Swaps in a minibinder against a Spirochaetes four helix bundle protein

The target was a four helix bundle protein from Spirochaetes bacterium GWB1_27_13, possibly one domain of it.

Target sequence: MEQNQGLAEIESQFNFRMSKLKAIGELLLLCEEPPTKDNVNSTGSMIMNWSKELQELFYQCLDHKITK

Starting minibinder: EEEEEEEEEEEEEERRRRRLIREISEDFAVILSAFSAAVSDDDSDGEALSLWSTAITLLPERSERIQALVEDLMRLLAR

Here is the predicted structure of the unmutated complex.
Amino acid sequence: MEQNQGLAEIESQFNFRMSKLKAIGELLLLCEEPPTKDNVNSTGSMIMNWSKELQELFYQCLDHKITK
Amino acid sequence: EEEEEEEEEEEEEERRRRRLIREISEDFAVILSAFSAAVSDDDSDGEALSLWSTAITLLPERSERIQALVEDLMRLLAR
Repeated sequence: MEQNQGLAEIESQFNFRMSKLKAIGELLLLCEEPPTKDNVNSTGSMIMNWSKELQELFYQCLDHKITK
Repeated sequence: EEEEEEEEEEEEEERRRRRLIREISEDFAVILSAFSAAVSDDDSDGEALSLWSTAITLLPERSERIQALVEDLMRLLAR
């Protein structure tokens, strides 16, 4: 029971964060003004960090499902 | 014959699982590579903006695709 709750929470966090990545991309596409290089660096780094965290969450989901 | 069909089904399921894992990993790599390129370019001219435009165009598409692929994979693993 505890293992299943933890896994369901991890899957929920993954889906929530993936939806946020998608939403950020869609909002950025709506922006008509070109960003400054500082905006690119800061926003790009944030998106890269989130993507890496999502990769880790994906592998955590796999580890839980494969081992049990 | 029923036993042979069950073994073929298990092999196909495993191939699909490996394919899904590979495709998910590749989509994350595409997102990371695209933004890494835009961020790494110290040039403040149009090349950095072009790389940025490419990256933000990929992000929602690949994010949605990853989400769908992971959903399929988790269903496959859950039985």

Every structure and outcome here was computed, and none was measured.

The first candidate, Leu49→Asn + Glu64→Pro in the binder's second helix, was predicted to impair binding. Leu49 had rested against the target's Pro34 and Pro35, which the polar asparagine only brushed. Proline at 64 still met the target's Lys22 but lost the salt bridge, and prolines tend to strain helices. Either swap could have been responsible, and neither was kept.

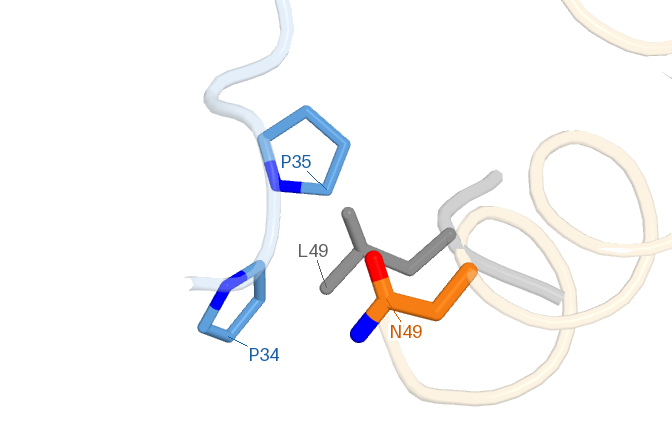
Leu49→Asn beside the target's Pro34 and Pro35, with the old side chain gray, the new one orange and target residues blue. These views use one predicted model apiece and draw its polar contacts as dashes; a bond that most other predictions lack is treated as absent in the text.

With Val39→Leu + Leu59→Arg, the modelled interaction became far weaker, and no reliable placement of the binder emerged. Val39 had lain against the target's Asn41 and Gly44, its backbone hydrogen-bonded to Lys37. Leu59 had sat among the target's Leu21, Gly25 and Ile47, a nonpolar patch probably ill suited to a long, charged arginine.

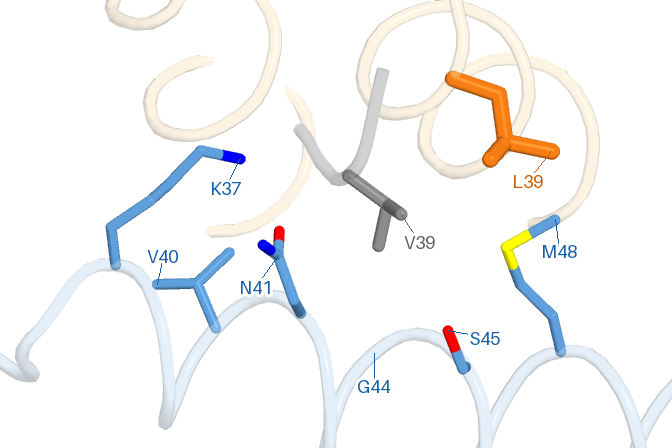
Val39→Leu, laid onto the earlier design's pose, near the target's Lys37, Asn41 and Gly44.

Ser40→Ala + Ala48→Leu was predicted to bind more tightly and became the best design so far. Ala48 had touched only the target's Lys37, whereas leucine also reached Val40, and the binder's Trp52 gained contact with Gly44. Ser40 had no stable partner, and alanine just grazed Lys37. The extra hydrophobic cover at 48 was a plausible cause, though alanine may also have steadied the first helix.

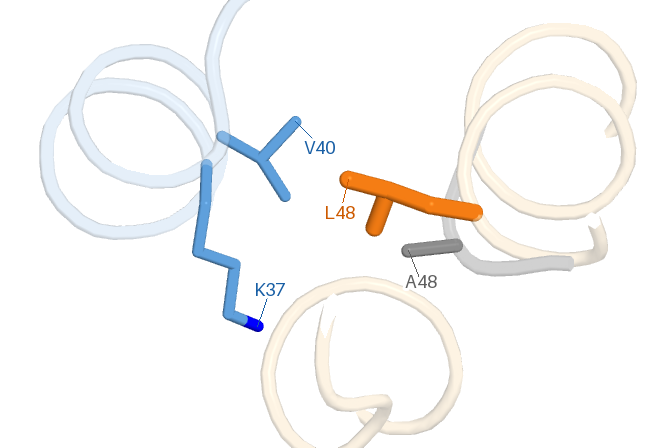
Ala48→Leu with the target's Lys37 and Val40.

Ser25→Glu + Ser53→Arg, added to that design, was predicted to improve binding and was carried forward as the best design so far. In the first helix, glutamate preserved the serine's hydrogen bond to the target's Tyr59 and was long enough to lie against that residue too. Arginine brought the previously unengaged position 53 into faint contact with the target's Cys31. Their contributions could not be separated.

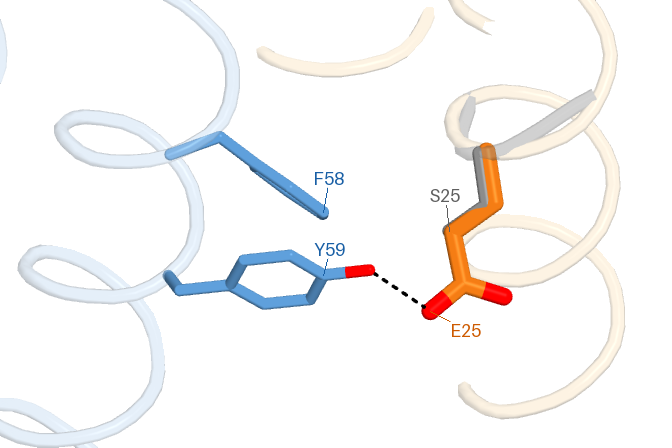
Ser25→Glu beside the target's Phe58 and Tyr59.

The modelled interaction weakened with Leu32→Asn + Ile56→Leu. Leu32 had nestled against the target's Met48, Ser51 and Lys52, while asparagine only skimmed Met48 and Ser51. Leucine at 56 retained the target's Leu28 and Leu29, but the binder's Trp52 lost Leu28 and its Ser36 lost Met48. Looser packing along both helices may have added up.

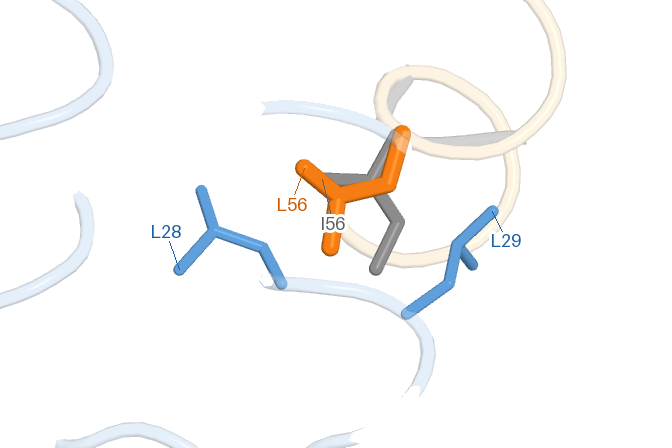
Ile56→Leu against the target's Leu28 and Leu29.

Ile56→Leu + Val70→Phe left predicted binding about the same and was not adopted. Val70 had contacted the target's Phe14 and Phe58, and the larger ring extended to Glu11, Asn15 and Cys61 as well. Leu56 held the isoleucine's partners, and the binder's Arg53 hydrogen-bonded to the backbone of the target's Leu29, but Trp52 again lost Leu28. The broader contact brought no net benefit.

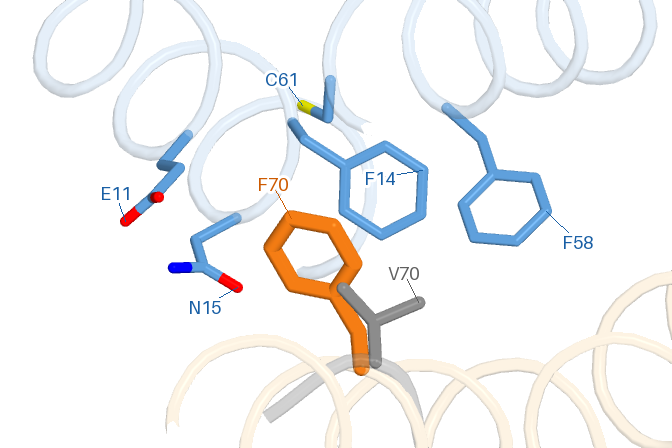
Val70→Phe among the target's Glu11, Phe14, Asn15, Phe58 and Cys61.

For Leu32→Asn + Pro60→Val, the modelled interaction was essentially unchanged. Asn32 again made only glancing contact, and valine kept the proline's contacts with the target's Gly25 and Glu26 while losing Leu29. The binder's Arg53 bonded to that leucine's backbone, and Ile56 reached Gly25. These gains may have offset the losses, but Leu32 evidently was not indispensable.

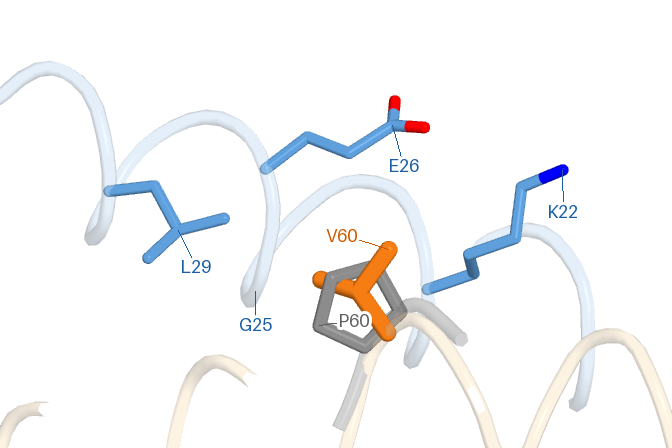
Pro60→Val near the target's Lys22, Gly25, Glu26 and Leu29.

Glu4→Gly + Leu77→Met made no appreciable difference to predicted binding. Position 4 had no lasting contact with the target in either form. Near the binder's other end, Leu77 had touched the target's Lys65, and the flexible methionine added the target's Leu62 and Ile66. Extra contact at this edge seemed to matter little.

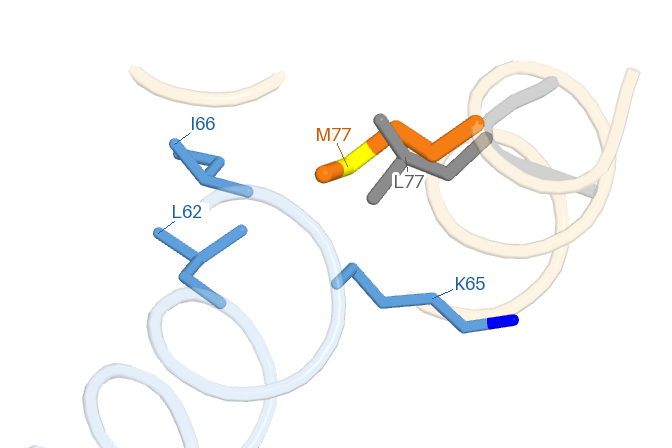
Leu77→Met with the target's Leu62, Lys65 and Ile66.

The candidate carrying Leu48→Ile + Ile56→Leu was predicted to bind more weakly. Isoleucine, branched close to the backbone, still touched the target's Lys37 but fell short of Val40. Leu56 stayed on the target's Leu28 and Leu29, while the binder's Trp52 and Pro60, respectively, lost them. Since Ile56→Leu had been tolerated beside Phe70, suspicion fell on position 48, although that swap was not tested alone.

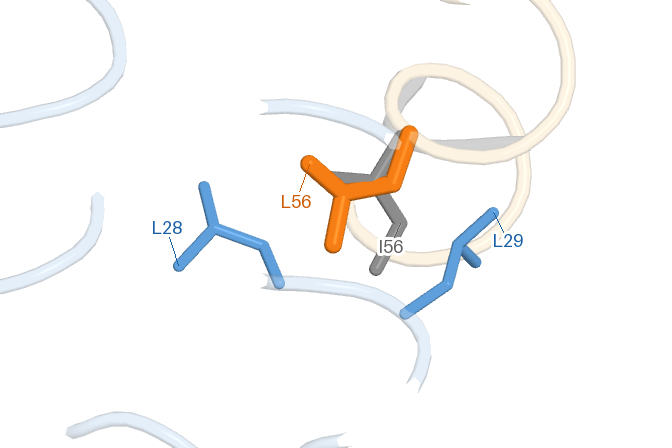
Ile56→Leu beside the target's Leu28 and Leu29.

Predicted binding held steady with Pro60→Val + Glu64→Asp. This time valine retained the target's Gly25, Glu26 and Leu29 and also touched Lys22. Aspartate, though shorter than glutamate, still formed the salt bridge to Lys22. Similar size at 60 and the same charge at 64 probably explained the tolerance.

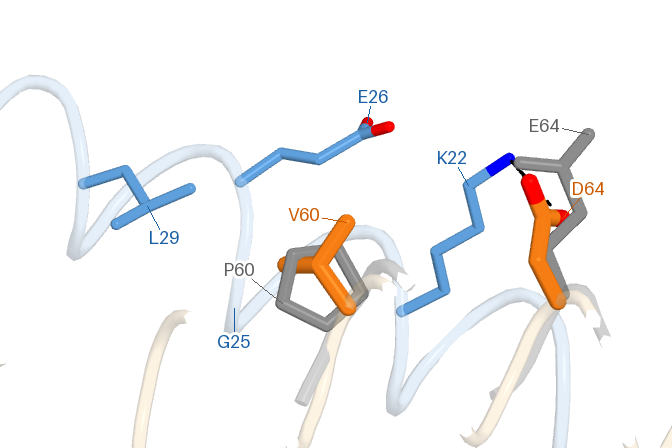
Pro60→Val + Glu64→Asp facing the target's Lys22, Gly25, Glu26 and Leu29.

Leu32→Asn + Val70→Phe produced a modelled interaction about as strong as that of the best design so far. Asparagine traded the leucine's packing for a hydrogen bond to the target's Ser51, suggesting that this partly polar site could accept either chemistry. Phe70 again spread beyond the target's Phe14 and Phe58, while the binder's Met74 lost Cys61.

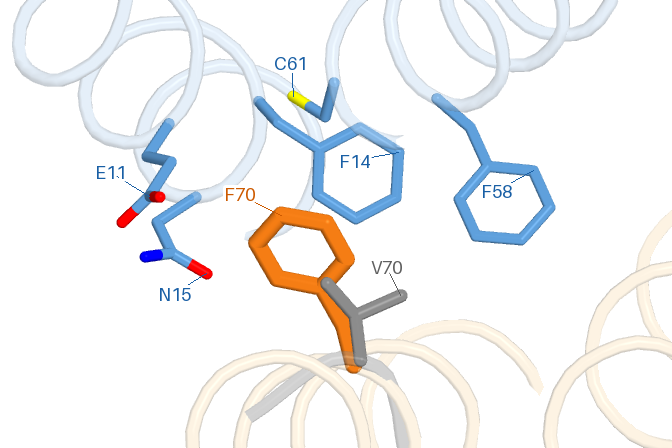
Val70→Phe with the target's Glu11, Phe14, Asn15, Phe58 and Cys61.

Phe35→Arg + Ala40→Leu was predicted to impair binding severely, leaving the binder without a dependable pose. Phe35 had covered the target's Ile47 and Met48, and a charged group would be costly to bury there. Ala40 had only grazed the target's Lys37, so the lost ring seemed the likelier cause, though leucine's bulk could have contributed.

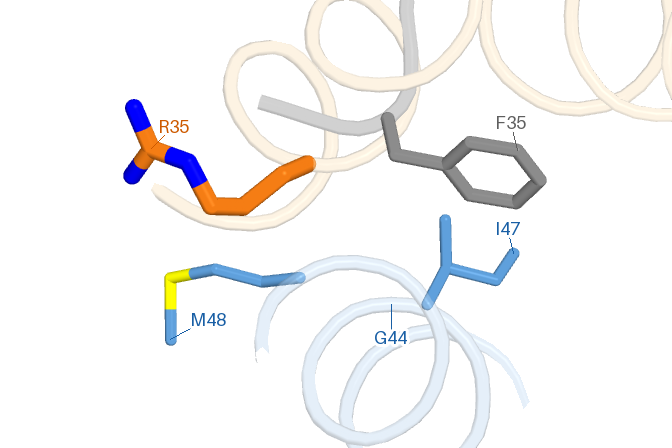
Phe35→Arg by the target's Gly44, Ile47 and Met48.

With Ile21→Gln + Leu49→Phe, the binder was predicted to bind more weakly. Glutamine kept the isoleucine's contacts with the target's Phe58 and Leu62, and phenylalanine added Pro35 to the leucine's contact with Pro34. The contacts alone did not explain the decline, although a polar amide may have been a poor match for those hydrophobic neighbours.

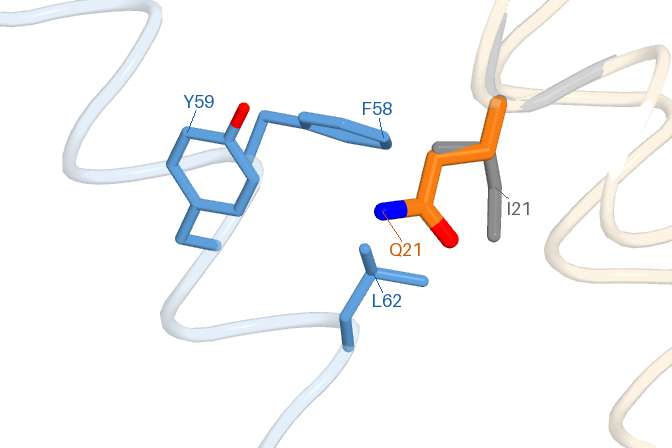
Ile21→Gln near the target's Phe58, Tyr59 and Leu62.

The modelled interaction grew much weaker with Ala38→His + Leu59→Gln, and the binder shifted on the target. Glutamine touched the target's Leu21 and hydrogen-bonded to its backbone, but gave up Gly25 and Ile47. His38 only brushed the target's Asn41, and the backbone bonds from binder positions 38 and 39 to Lys37 disappeared. One new hydrogen bond apparently could not make up for disruption at both sites.

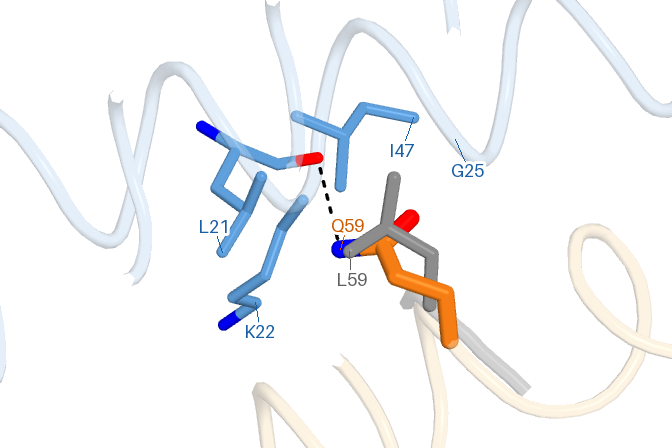
Leu59→Gln among the target's Leu21, Lys22, Gly25 and Ile47.

Phe35→Glu + Ala40→Met was predicted to bind far more weakly. Glutamate still lay against the target's Ile47 and Met48, but placed a charge where an aromatic ring had been. Met40 found no consistent partner, and the backbone bonds from binder positions 38 and 39 to the target's Lys37 were lost. Once more, a charge at 35 had come with a larger residue at 40, so the blame could not be assigned to either.

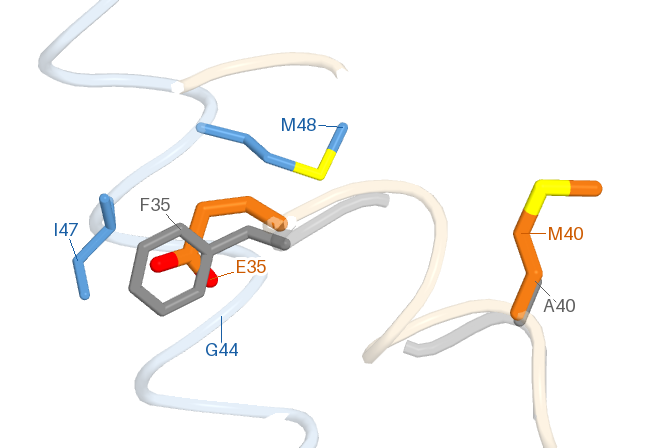
Phe35→Glu + Ala40→Met, with the target's Gly44, Ile47 and Met48.

A large drop in predicted binding followed Leu59→Phe + Glu64→Tyr. Neither aromatic residue held a stable contact, so the packing against the target's Leu21, Gly25 and Ile47 vanished along with the salt bridge to Lys22. Phenylalanine was hydrophobic but perhaps too bulky. Taken with the arginine and glutamine candidates, this suggested that position 59 needed leucine's shape as well as its nonpolar character.

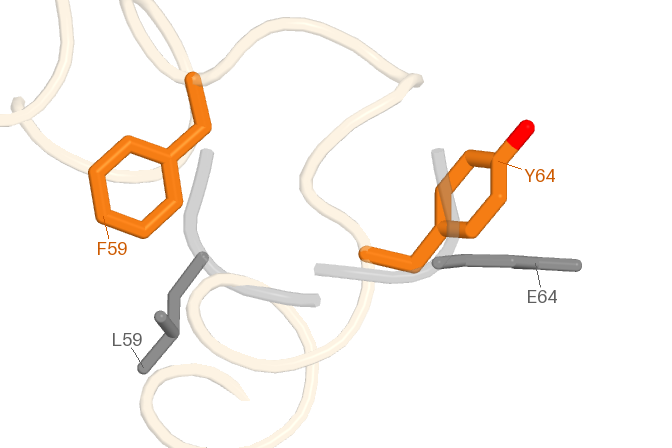
Leu59→Phe + Glu64→Tyr, with the old binder laid onto the new pose.

Ile21→Leu + Glu64→Lys had little effect on the modelled interaction. Leucine kept the target's Phe58 but lost Leu62, while the binder's Met74 gained Phe58. Lys64 still lay against the target's Lys22, with no salt bridge. That this charge reversal was tolerated suggested the bridge had not been the main issue in the Pro64 and Tyr64 candidates.

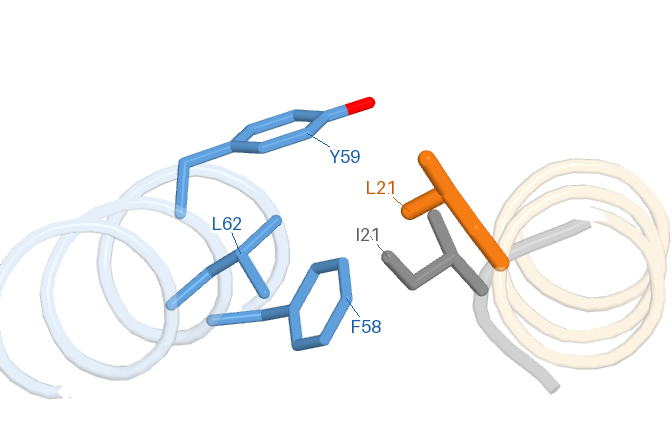
Ile21→Leu beside the target's Phe58, Tyr59 and Leu62.

Asp41→Tyr + Ile56→Leu was predicted to bind about as tightly as the best design so far. In the binder's loop, position 41 kept its hydrogen bond to the target's Lys37, presumably because that bond used the backbone. Leu56 stayed on the target's Leu28 and Leu29, and the binder's Trp52 again lost Leu28. Across its pairings, Ile56→Leu had never accompanied a predicted gain.

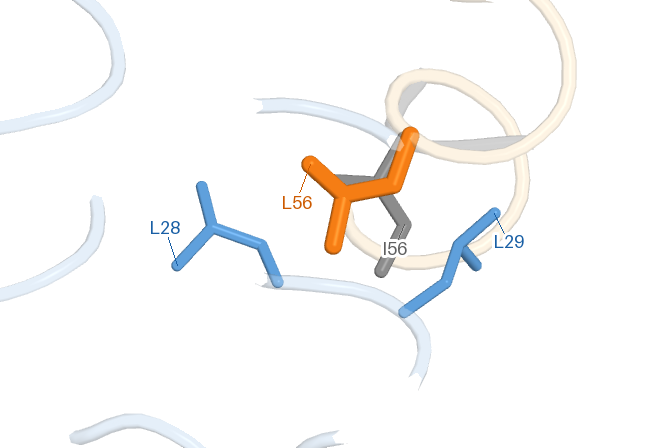
Ile56→Leu with the target's Leu28 and Leu29.

The best design overall therefore carried Ser25→Glu + Ser40→Ala + Ala48→Leu + Ser53→Arg. It was predicted to bind more tightly than the starting design, with a confidently modelled interface.

Final sequence: EEEEEEEEEEEEEERRRRRLIREIEEDFAVILSAFSAAVADDDSDGELLSLWRTAITLLPERSERIQALVEDLMRLLAR

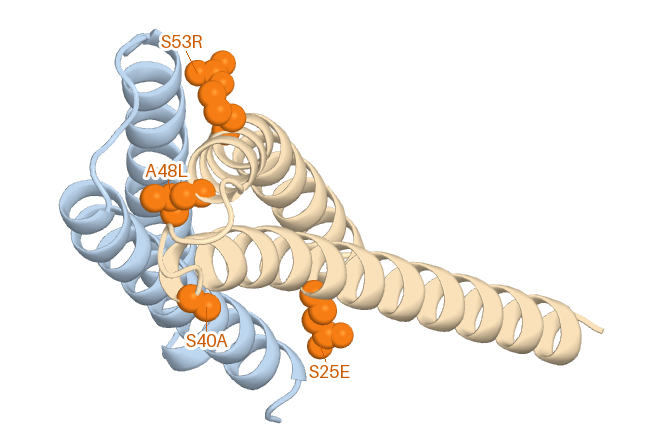
The final complex, with the target pale blue, the binder pale orange and the side chains that differ from the start as orange spheres.

The predictions favored two binder helices presenting well-fitted hydrophobic side chains. The strongest indications, though all from paired swaps, were for Leu59 against the target's Leu21, Gly25 and Ile47, and Phe35 against Ile47 and Met48. The binder's Phe28 and Trp52 also made broad contacts, and its Gln67 hydrogen-bonded to the target's Asn15 and Ser19, but these were never varied. Around this core, the predictions favored leucine at 48 to reach the target's Val40, glutamate at 25 against Tyr59 together with Arg53, an aliphatic residue at 21, and small residues at 38 to 40, where the binder's backbone met the target's Lys37.

Binder positions 32, 41, 60, 70 and 77 accepted alternatives in at least some pairings, and the salt bridge from 64 appeared optional. The combinations to avoid, by these predictions, were those with a charge at 35, a polar or bulky residue at 59, larger side chains at 38 to 40, or a proline at 64.